Designing a minibinder against a cyclophilin-like protein

The binder covers a patch of strands and loops on a cyclophilin-like domain-containing protein from Lactobacillales. This surface is rich in tyrosines, mixed with nonpolar and acidic side chains, and the 84-residue minibinder meets it with helices 2 and 3.

Target sequence: MNIIIGKQLFQIELVSNQATKELIARLPINLKMNDLHGNEKYAYFSEILPTQEEKVDEIKKGDIMLYGSDCLVLFYKTFSTNYSYTKIGKVKEVDQLDFISEIETINVILVK

Starting binder: MSEELEEFRREAEELMAEVEGFDAIPEEAKDAAVERFGDRHQRLQELSQEFAQEISKDPRLKPLRDLMRALHLAIRKMEYARSQ

In silico complex, binder last:
Amino acid sequence: MNIIIGKQLFQIELVSNQATKELIARLPINLKMNDLHGNEKYAYFSEILPTQEEKVDEIKKGDIMLYGSDCLVLFYKTFSTNYSYTKIGKVKEVDQLDFISEIETINVILVK
Amino acid sequence: MSEELEEFRREAEELMAEVEGFDAIPEEAKDAAVERFGDRHQRLQELSQEFAQEISKDPRLKPLRDLMRALHLAIRKMEYARSQ
């Protein structure tokens, strides 16, 4: 799967689970992702995804997670967490993500 | 609406009322309060998986869905603001 942010394309290494299987079936997806306190971008889906929540202990820059059943999160910082997520995948070329930290809202296209 | 879903709604509303009172919490108690808010919200989020389909499909439950989203964002903002 790929993610287009503005005019830049990033490759996503997907986890194999029920959530990612359903997500792929819905591609392409346009999302308006908002910033949360300089650590993550988030967007809510209109339709829920199946979940397989697990404790992750540490979020790493480039991680893509589903919070709850409907919140897609792209993390662009590394930190410890007590939260549980459904794993979706990770961005491969994480060093090129830094520009999104300066933008409050990004337009994102998820594509095959 | 089931008794379990109604109890879930009540607990979510109680948590939001406490979150809305955050500024009045003494400064020395705020970090512990944010930790407790996060823990309670995570338990509610896990419980909400039992009702996810019902909440997503019933327009009368949109306020509950919006409440859970608002809780998540408010508590995450507090956690980030109080960490480095």

All structures and binding changes here are computational predictions, not observations. Each mutant is built on and compared with the working design, the best so far. Residues are the binder's unless labelled as the target's.

Problem. Ser56, in helix 2, rests against target Ile48. Does Ser56→Asp make binding worse?

Solution. No, predicted binding is equivalent, and the starting design stays. Aspartate keeps the contact, although Gln53 leaves target Ile48.

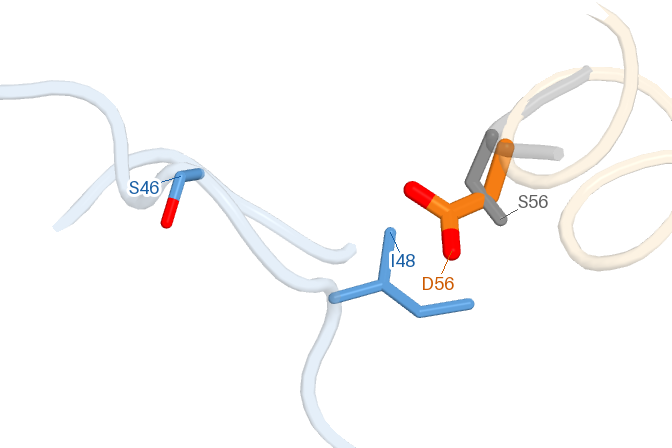
Ser56→Asp, with the old side chain gray, the new one orange, and target Ser46 and Ile48 blue. Here and below, any dashes link polar atoms that lie close in one sampled model; the text follows the consensus of the predictions, so the two can differ.

Problem. In helix 3, Leu73 touches target Tyr42, and Glu79 hydrogen-bonds to target Tyr83. Does Leu73→Pro + Glu79→Asp affect binding?

Solution. It seems to: predicted binding weakens greatly. Both contacts survive, so proline may be destabilizing the helix, though neither mutation is tested alone.

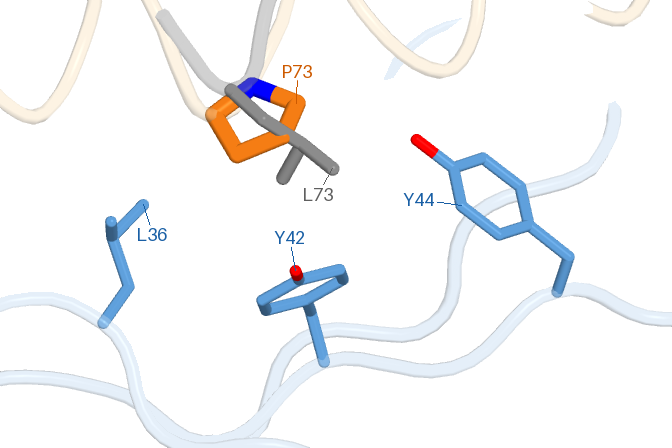
Leu73→Pro beside target Leu36, Tyr42 and Tyr44.

Problem. Glu79 bonds to target Tyr83, while Tyr80 nestles among target Leu36, His37, Asn39 and Phe79 and hydrogen-bonds to target Glu40. Does Glu79→Asp + Tyr80→Arg bind more tightly or more loosely?

Solution. Far more loosely, the model predicts. Asp79 loses the bond, and Arg80 keeps only target His37 and Phe79. Shorter reach and the missing ring may both matter.

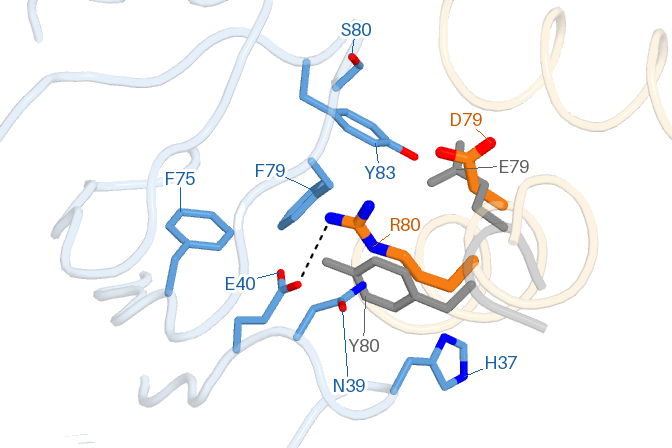
Glu79→Asp + Tyr80→Arg near target His37, Glu40, Phe79 and Tyr83.

Problem. Gln49, in helix 2, hydrogen-bonds to target Thr51 and Ser69. Does Gln49→Glu strengthen the hold?

Solution. Yes, predicted binding strengthens, and this becomes the working design. Glu49 keeps only the bond to target Ser69 and sits near the like-charged target Glu53, so the contacts do not explain the gain.

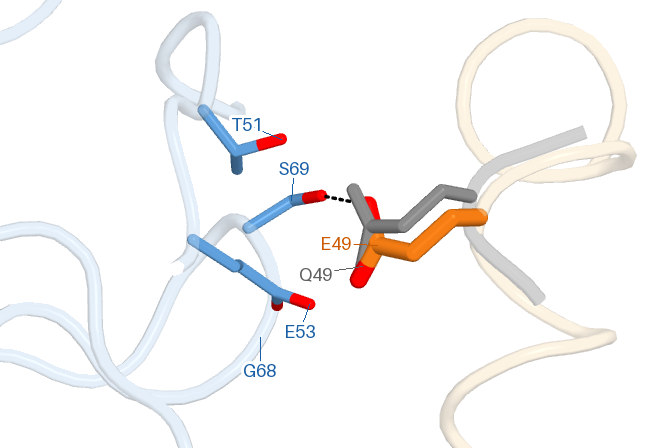
Gln49→Glu among target Thr51, Glu53 and Ser69.

Problem. Leu73 touches target Tyr42, and Tyr80 bonds to target Glu40. Is Leu73→His + Tyr80→Phe a worse binder?

Solution. Yes, it is predicted to be far worse. His73 gains a hydrogen bond to target Tyr44, but Phe80 loses target Leu36, Glu40 and Phe79. The missing hydroxyl or added polarity at 73 could be responsible.

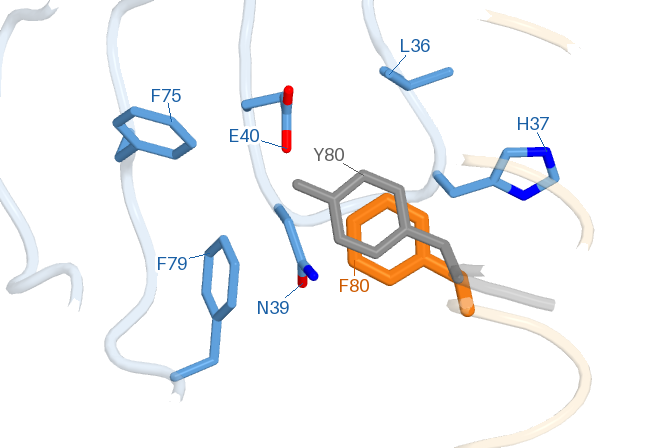
Tyr80→Phe beside target His37, Asn39 and Glu40.

Problem. Asp66, in helix 3, has no lasting target contact. Does Asp66→Glu affect binding?

Solution. Apparently so: computed binding weakens. Glu66 finds no steady partner either, and Ser56 leaves target Ile48, but the cause is unclear.

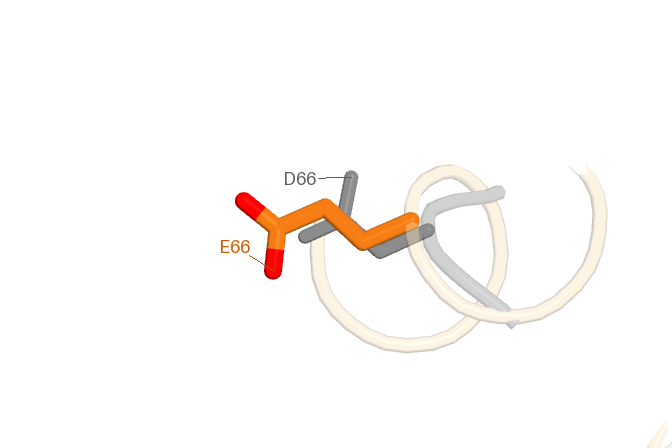
Asp66→Glu, with no target residue close enough to draw.

Problem. Glu49 bonds to target Ser69, and Tyr80 to target Glu40. Does Glu49→Arg + Tyr80→Arg tighten or loosen binding?

Solution. Modelled binding is much looser. Arg49 forms a salt bridge with target Glu53, but Arg80 retains only target His37 and Asn39. Losing the tyrosine plausibly outweighs the new charge pair.

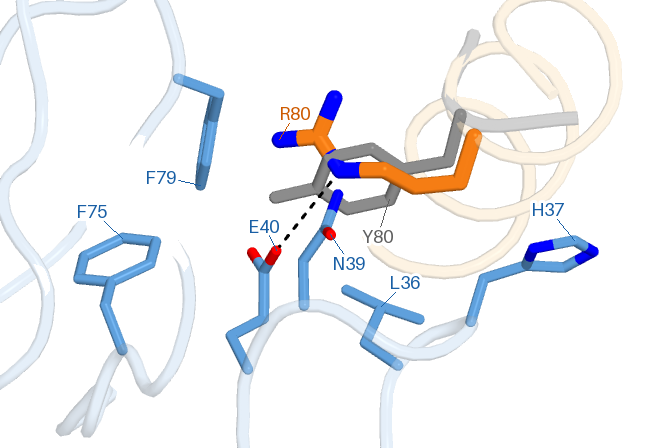
Tyr80→Arg near target His37, Asn39 and Glu40.

Problem. In helix 3, His72 leans on target Tyr67, and Glu79 bonds to target Tyr83. Does His72→Tyr + Glu79→Ala strengthen binding?

Solution. No, predicted binding stays roughly level, and the pair is not kept. Tyr72 hydrogen-bonds to target Glu40 and Tyr85, while Ala79 loses contact, so gain and loss may cancel.

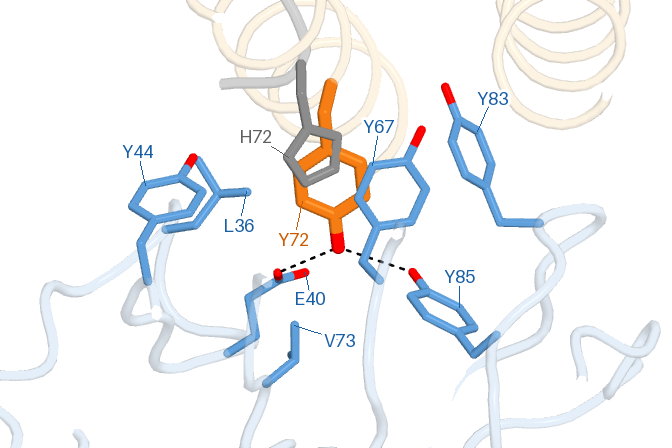
His72→Tyr among target Glu40, Tyr67, Tyr83 and Tyr85.

Problem. Ala52, in helix 2, only grazes target Ile48 and Ser69. Is Ala52→His worse at binding?

Solution. Yes, far worse in the model. His52 presses on target Ile48, while Gln53 loses that contact and Gln45 leaves target Tyr67. The larger ring may wedge the helix away.

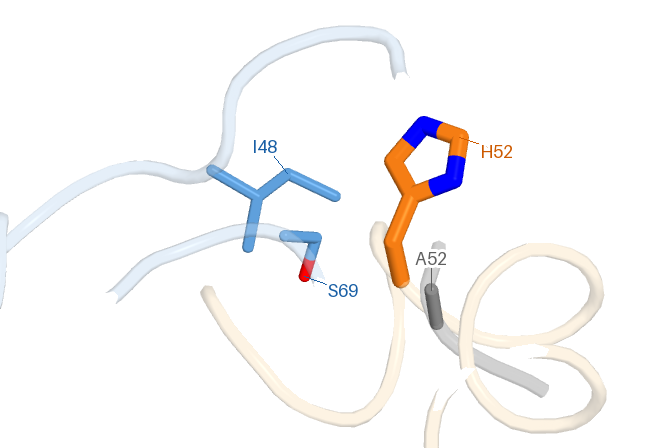
Ala52→His beside target Ile48 and Ser69.

Problem. Ala81, late in helix 3, brushes target His37. Does Ala81→Ile change binding?

Solution. It seems to: predicted binding weakens. Ile81 makes fuller contact with target His37, but Ser56 leaves target Ile48, perhaps because the bulk shifts the binder.

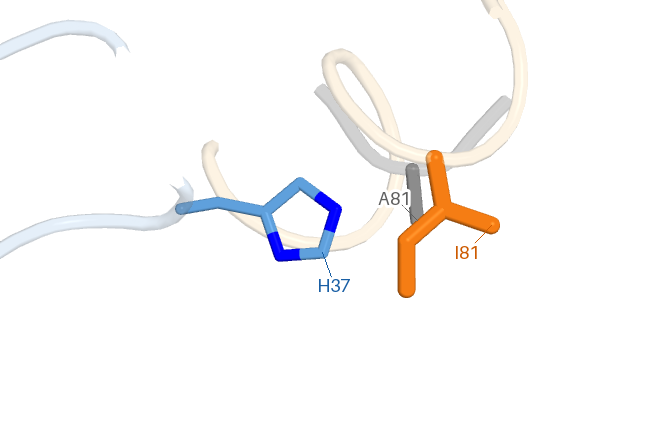
Ala81→Ile beside target His37.

Problem. Glu49 lies near target Glu53, and Tyr80 bonds to target Glu40. Does Glu49→Arg + Tyr80→Glu bind more tightly or more loosely?

Solution. Far more loosely, by prediction. The model cannot place this mutant reliably, so repulsion between Glu80 and target Glu40 is only a guess.

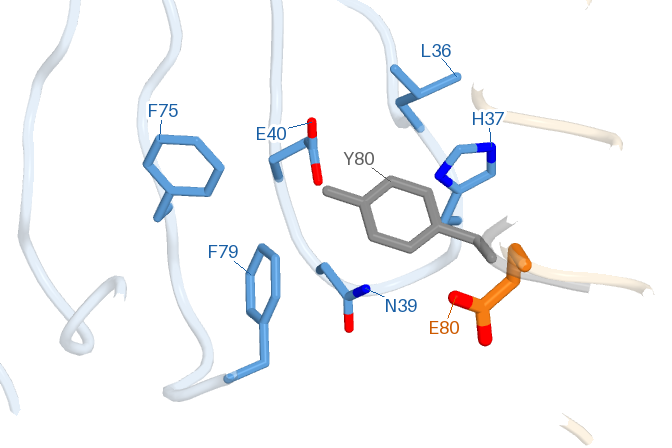
Tyr80→Glu with target Leu36, His37, Glu40 and Phe79.

Problem. Gln45, in helix 2, touches target Tyr67, and Lys77, in helix 3, skims target Leu36 and His37. Does Gln45→His + Lys77→Asp strengthen the hold?

Solution. Yes, predicted binding strengthens greatly, and both mutations join the working design. His45 hydrogen-bonds to target Glu53 and Tyr67, and Asp77 to target His37. These bonds may secure both helices, though their separate contributions are unknown.

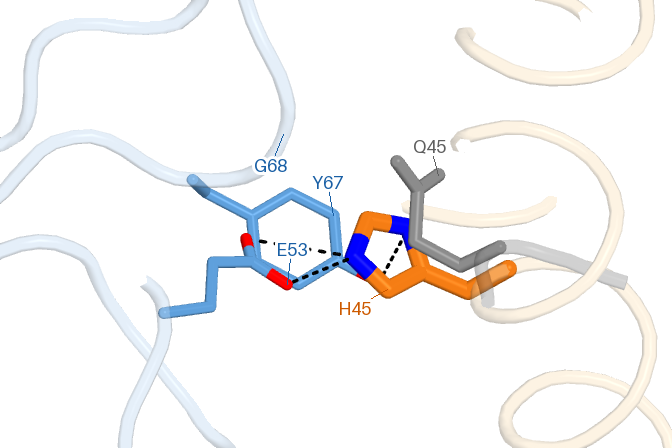
Gln45→His beside target Glu53, Tyr67 and Gly68.

Problem. Ser56 touches target Ile48, and Arg76, in helix 3, lies against target Leu36 and Tyr83. Is Ser56→His + Arg76→Met a worse binder?

Solution. Yes, it is predicted to be worse. His56 adds a hydrogen bond to target Glu47, and Met76 keeps arginine's contacts. However, Asp77 and Tyr80 lose some packing, which may contribute.

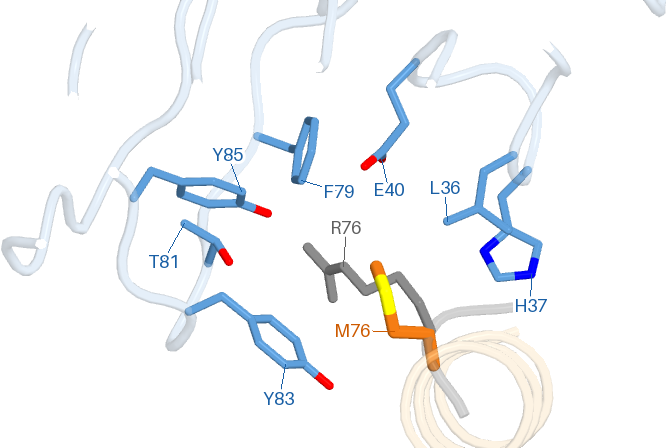
Arg76→Met near target Leu36, Glu40 and Tyr83.

Problem. Ile75 grazes target Tyr83, and Arg76 meets target Leu36 and Tyr83. Does Ile75→Val + Arg76→Met affect binding?

Solution. Not appreciably in the model, and the working design stays. Both positions keep their contacts. Asp77 and Tyr80 lose the same packing as in the previous mutant, which points tentatively to His56 as the liability there.

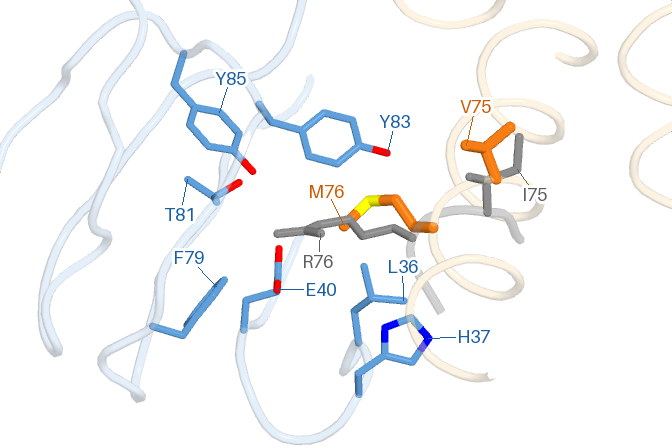
Ile75→Val + Arg76→Met near target Leu36 and Tyr83.

Problem. Arg65, in helix 3, just reaches target Asp70. Does Arg65→Leu tighten or loosen binding?

Solution. Predicted binding loosens. Leu65 remains marginal, and Ser56 leaves target Ile48. Removing a positive charge near an aspartate may cost some longer-range attraction.

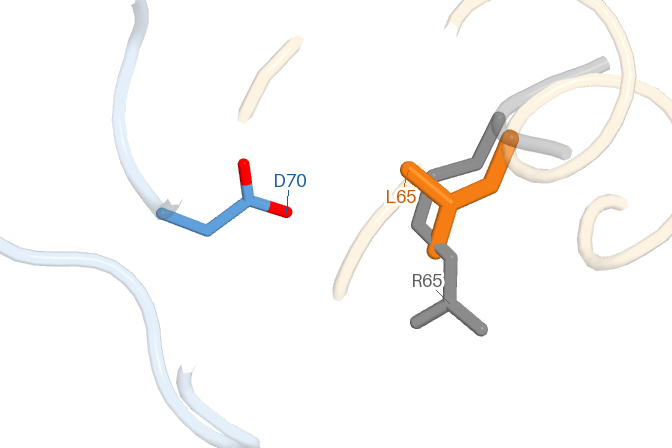
Arg65→Leu near target Asp70.

Problem. His45 bonds to target Glu53 and Tyr67, and Glu49 sits near that same glutamate. Does His45→Asn + Glu49→Pro strengthen binding?

Solution. No, computed binding gets much weaker. Asn45 touches target Tyr67 but loses both bonds, while Pro49 only brushes target Thr51 and probably strains helix 2.

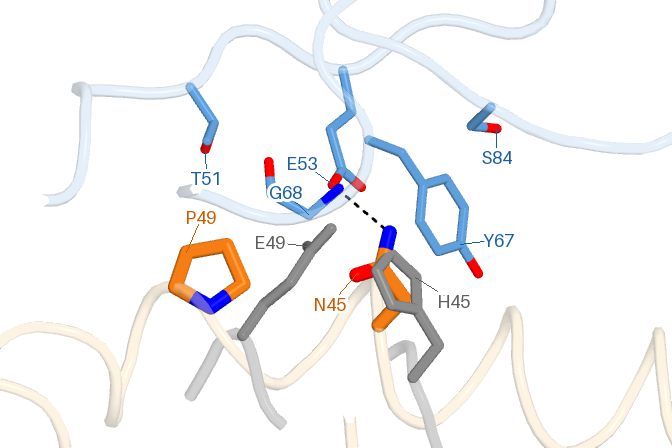
His45→Asn + Glu49→Pro beside target Thr51, Glu53 and Tyr67.

Problem. Arg69, in helix 3, rests on target Tyr44 and forms a salt bridge with target Asp70, while His72 touches target Tyr67. Is Arg69→Leu + His72→Ile worse at binding?

Solution. Yes, far worse by prediction, with no dependable bound arrangement. Leucine cannot form the salt bridge and isoleucine has no ring, either of which might explain it.

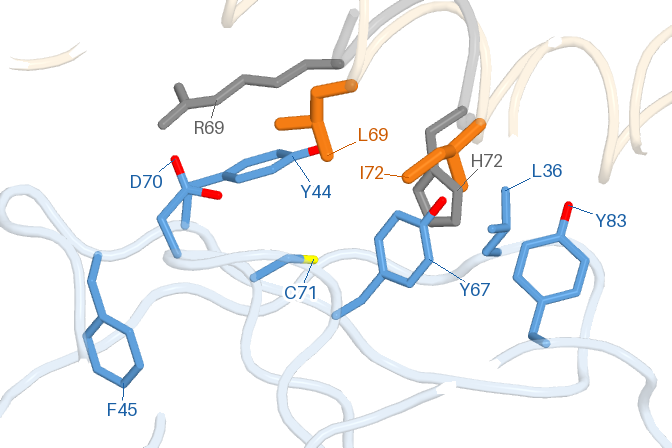
Arg69→Leu + His72→Ile laid onto the working design's pose, with target Tyr44, Tyr67 and Asp70.

Problem. His72 touches target Tyr67, and Glu79 bonds to target Tyr83. Does His72→Tyr + Glu79→Tyr affect binding?

Solution. It seems to: predicted binding falls sharply. Tyr72 again bonds to target Glu40 and Tyr85, while Tyr79 switches to the backbone of target Ser80. Tyr72 was tolerated with Ala79 in an earlier working design, so two large rings may crowd this region.

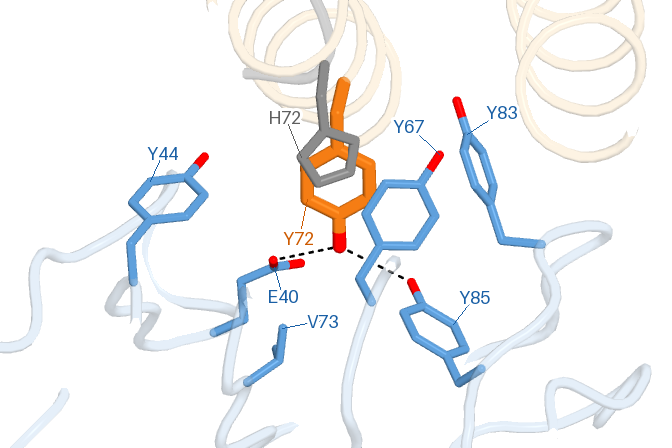
His72→Tyr among target Glu40, Tyr67, Tyr83 and Tyr85.

The best design carries Gln45→His + Gln49→Glu + Lys77→Asp. It is predicted to bind far better than the start, with a confidently modelled interface.

Final binder: MSEELEEFRREAEELMAEVEGFDAIPEEAKDAAVERFGDRHQRLHELSEEFAQEISKDPRLKPLRDLMRALHLAIRDMEYARSQ

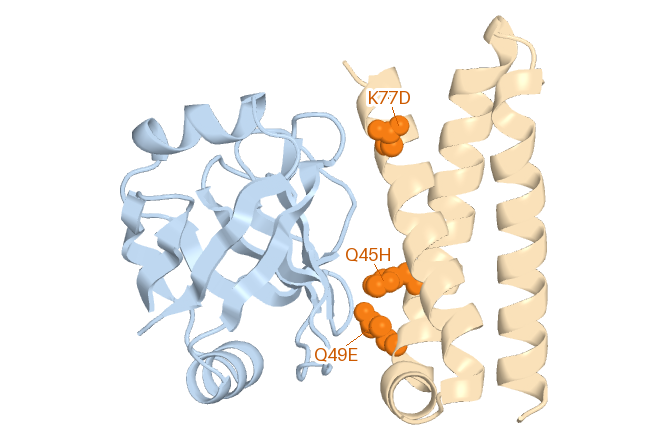
The final complex, with the target pale blue, the binder pale orange and the changed side chains as orange spheres.

On helix 3, the predictions favor tyrosine at 80, with its ring among target Leu36, His37 and Phe79 and a hydrogen bond to target Glu40. Every mutant replacing it fares far worse, though each carries a second mutation. They also favor keeping Arg69 and Arg65 near target Asp70, nonpolar Leu73 against target Tyr42, and Glu79 within reach of target Tyr83. Positions 72 and 76 allow some latitude, accepting tyrosine and methionine respectively in certain pairings.

The largest predicted gain pairs two hydrogen-bonding side chains: histidine at 45, facing target Glu53 and Tyr67, and aspartate at 77, facing target His37. Glutamate is preferred to glutamine at 49, and aspartate to glutamate at 66. The predictions argue against bulk at 52 and 81, and probably against proline within either helix. An added contact helps little if established ones are lost to make room for it.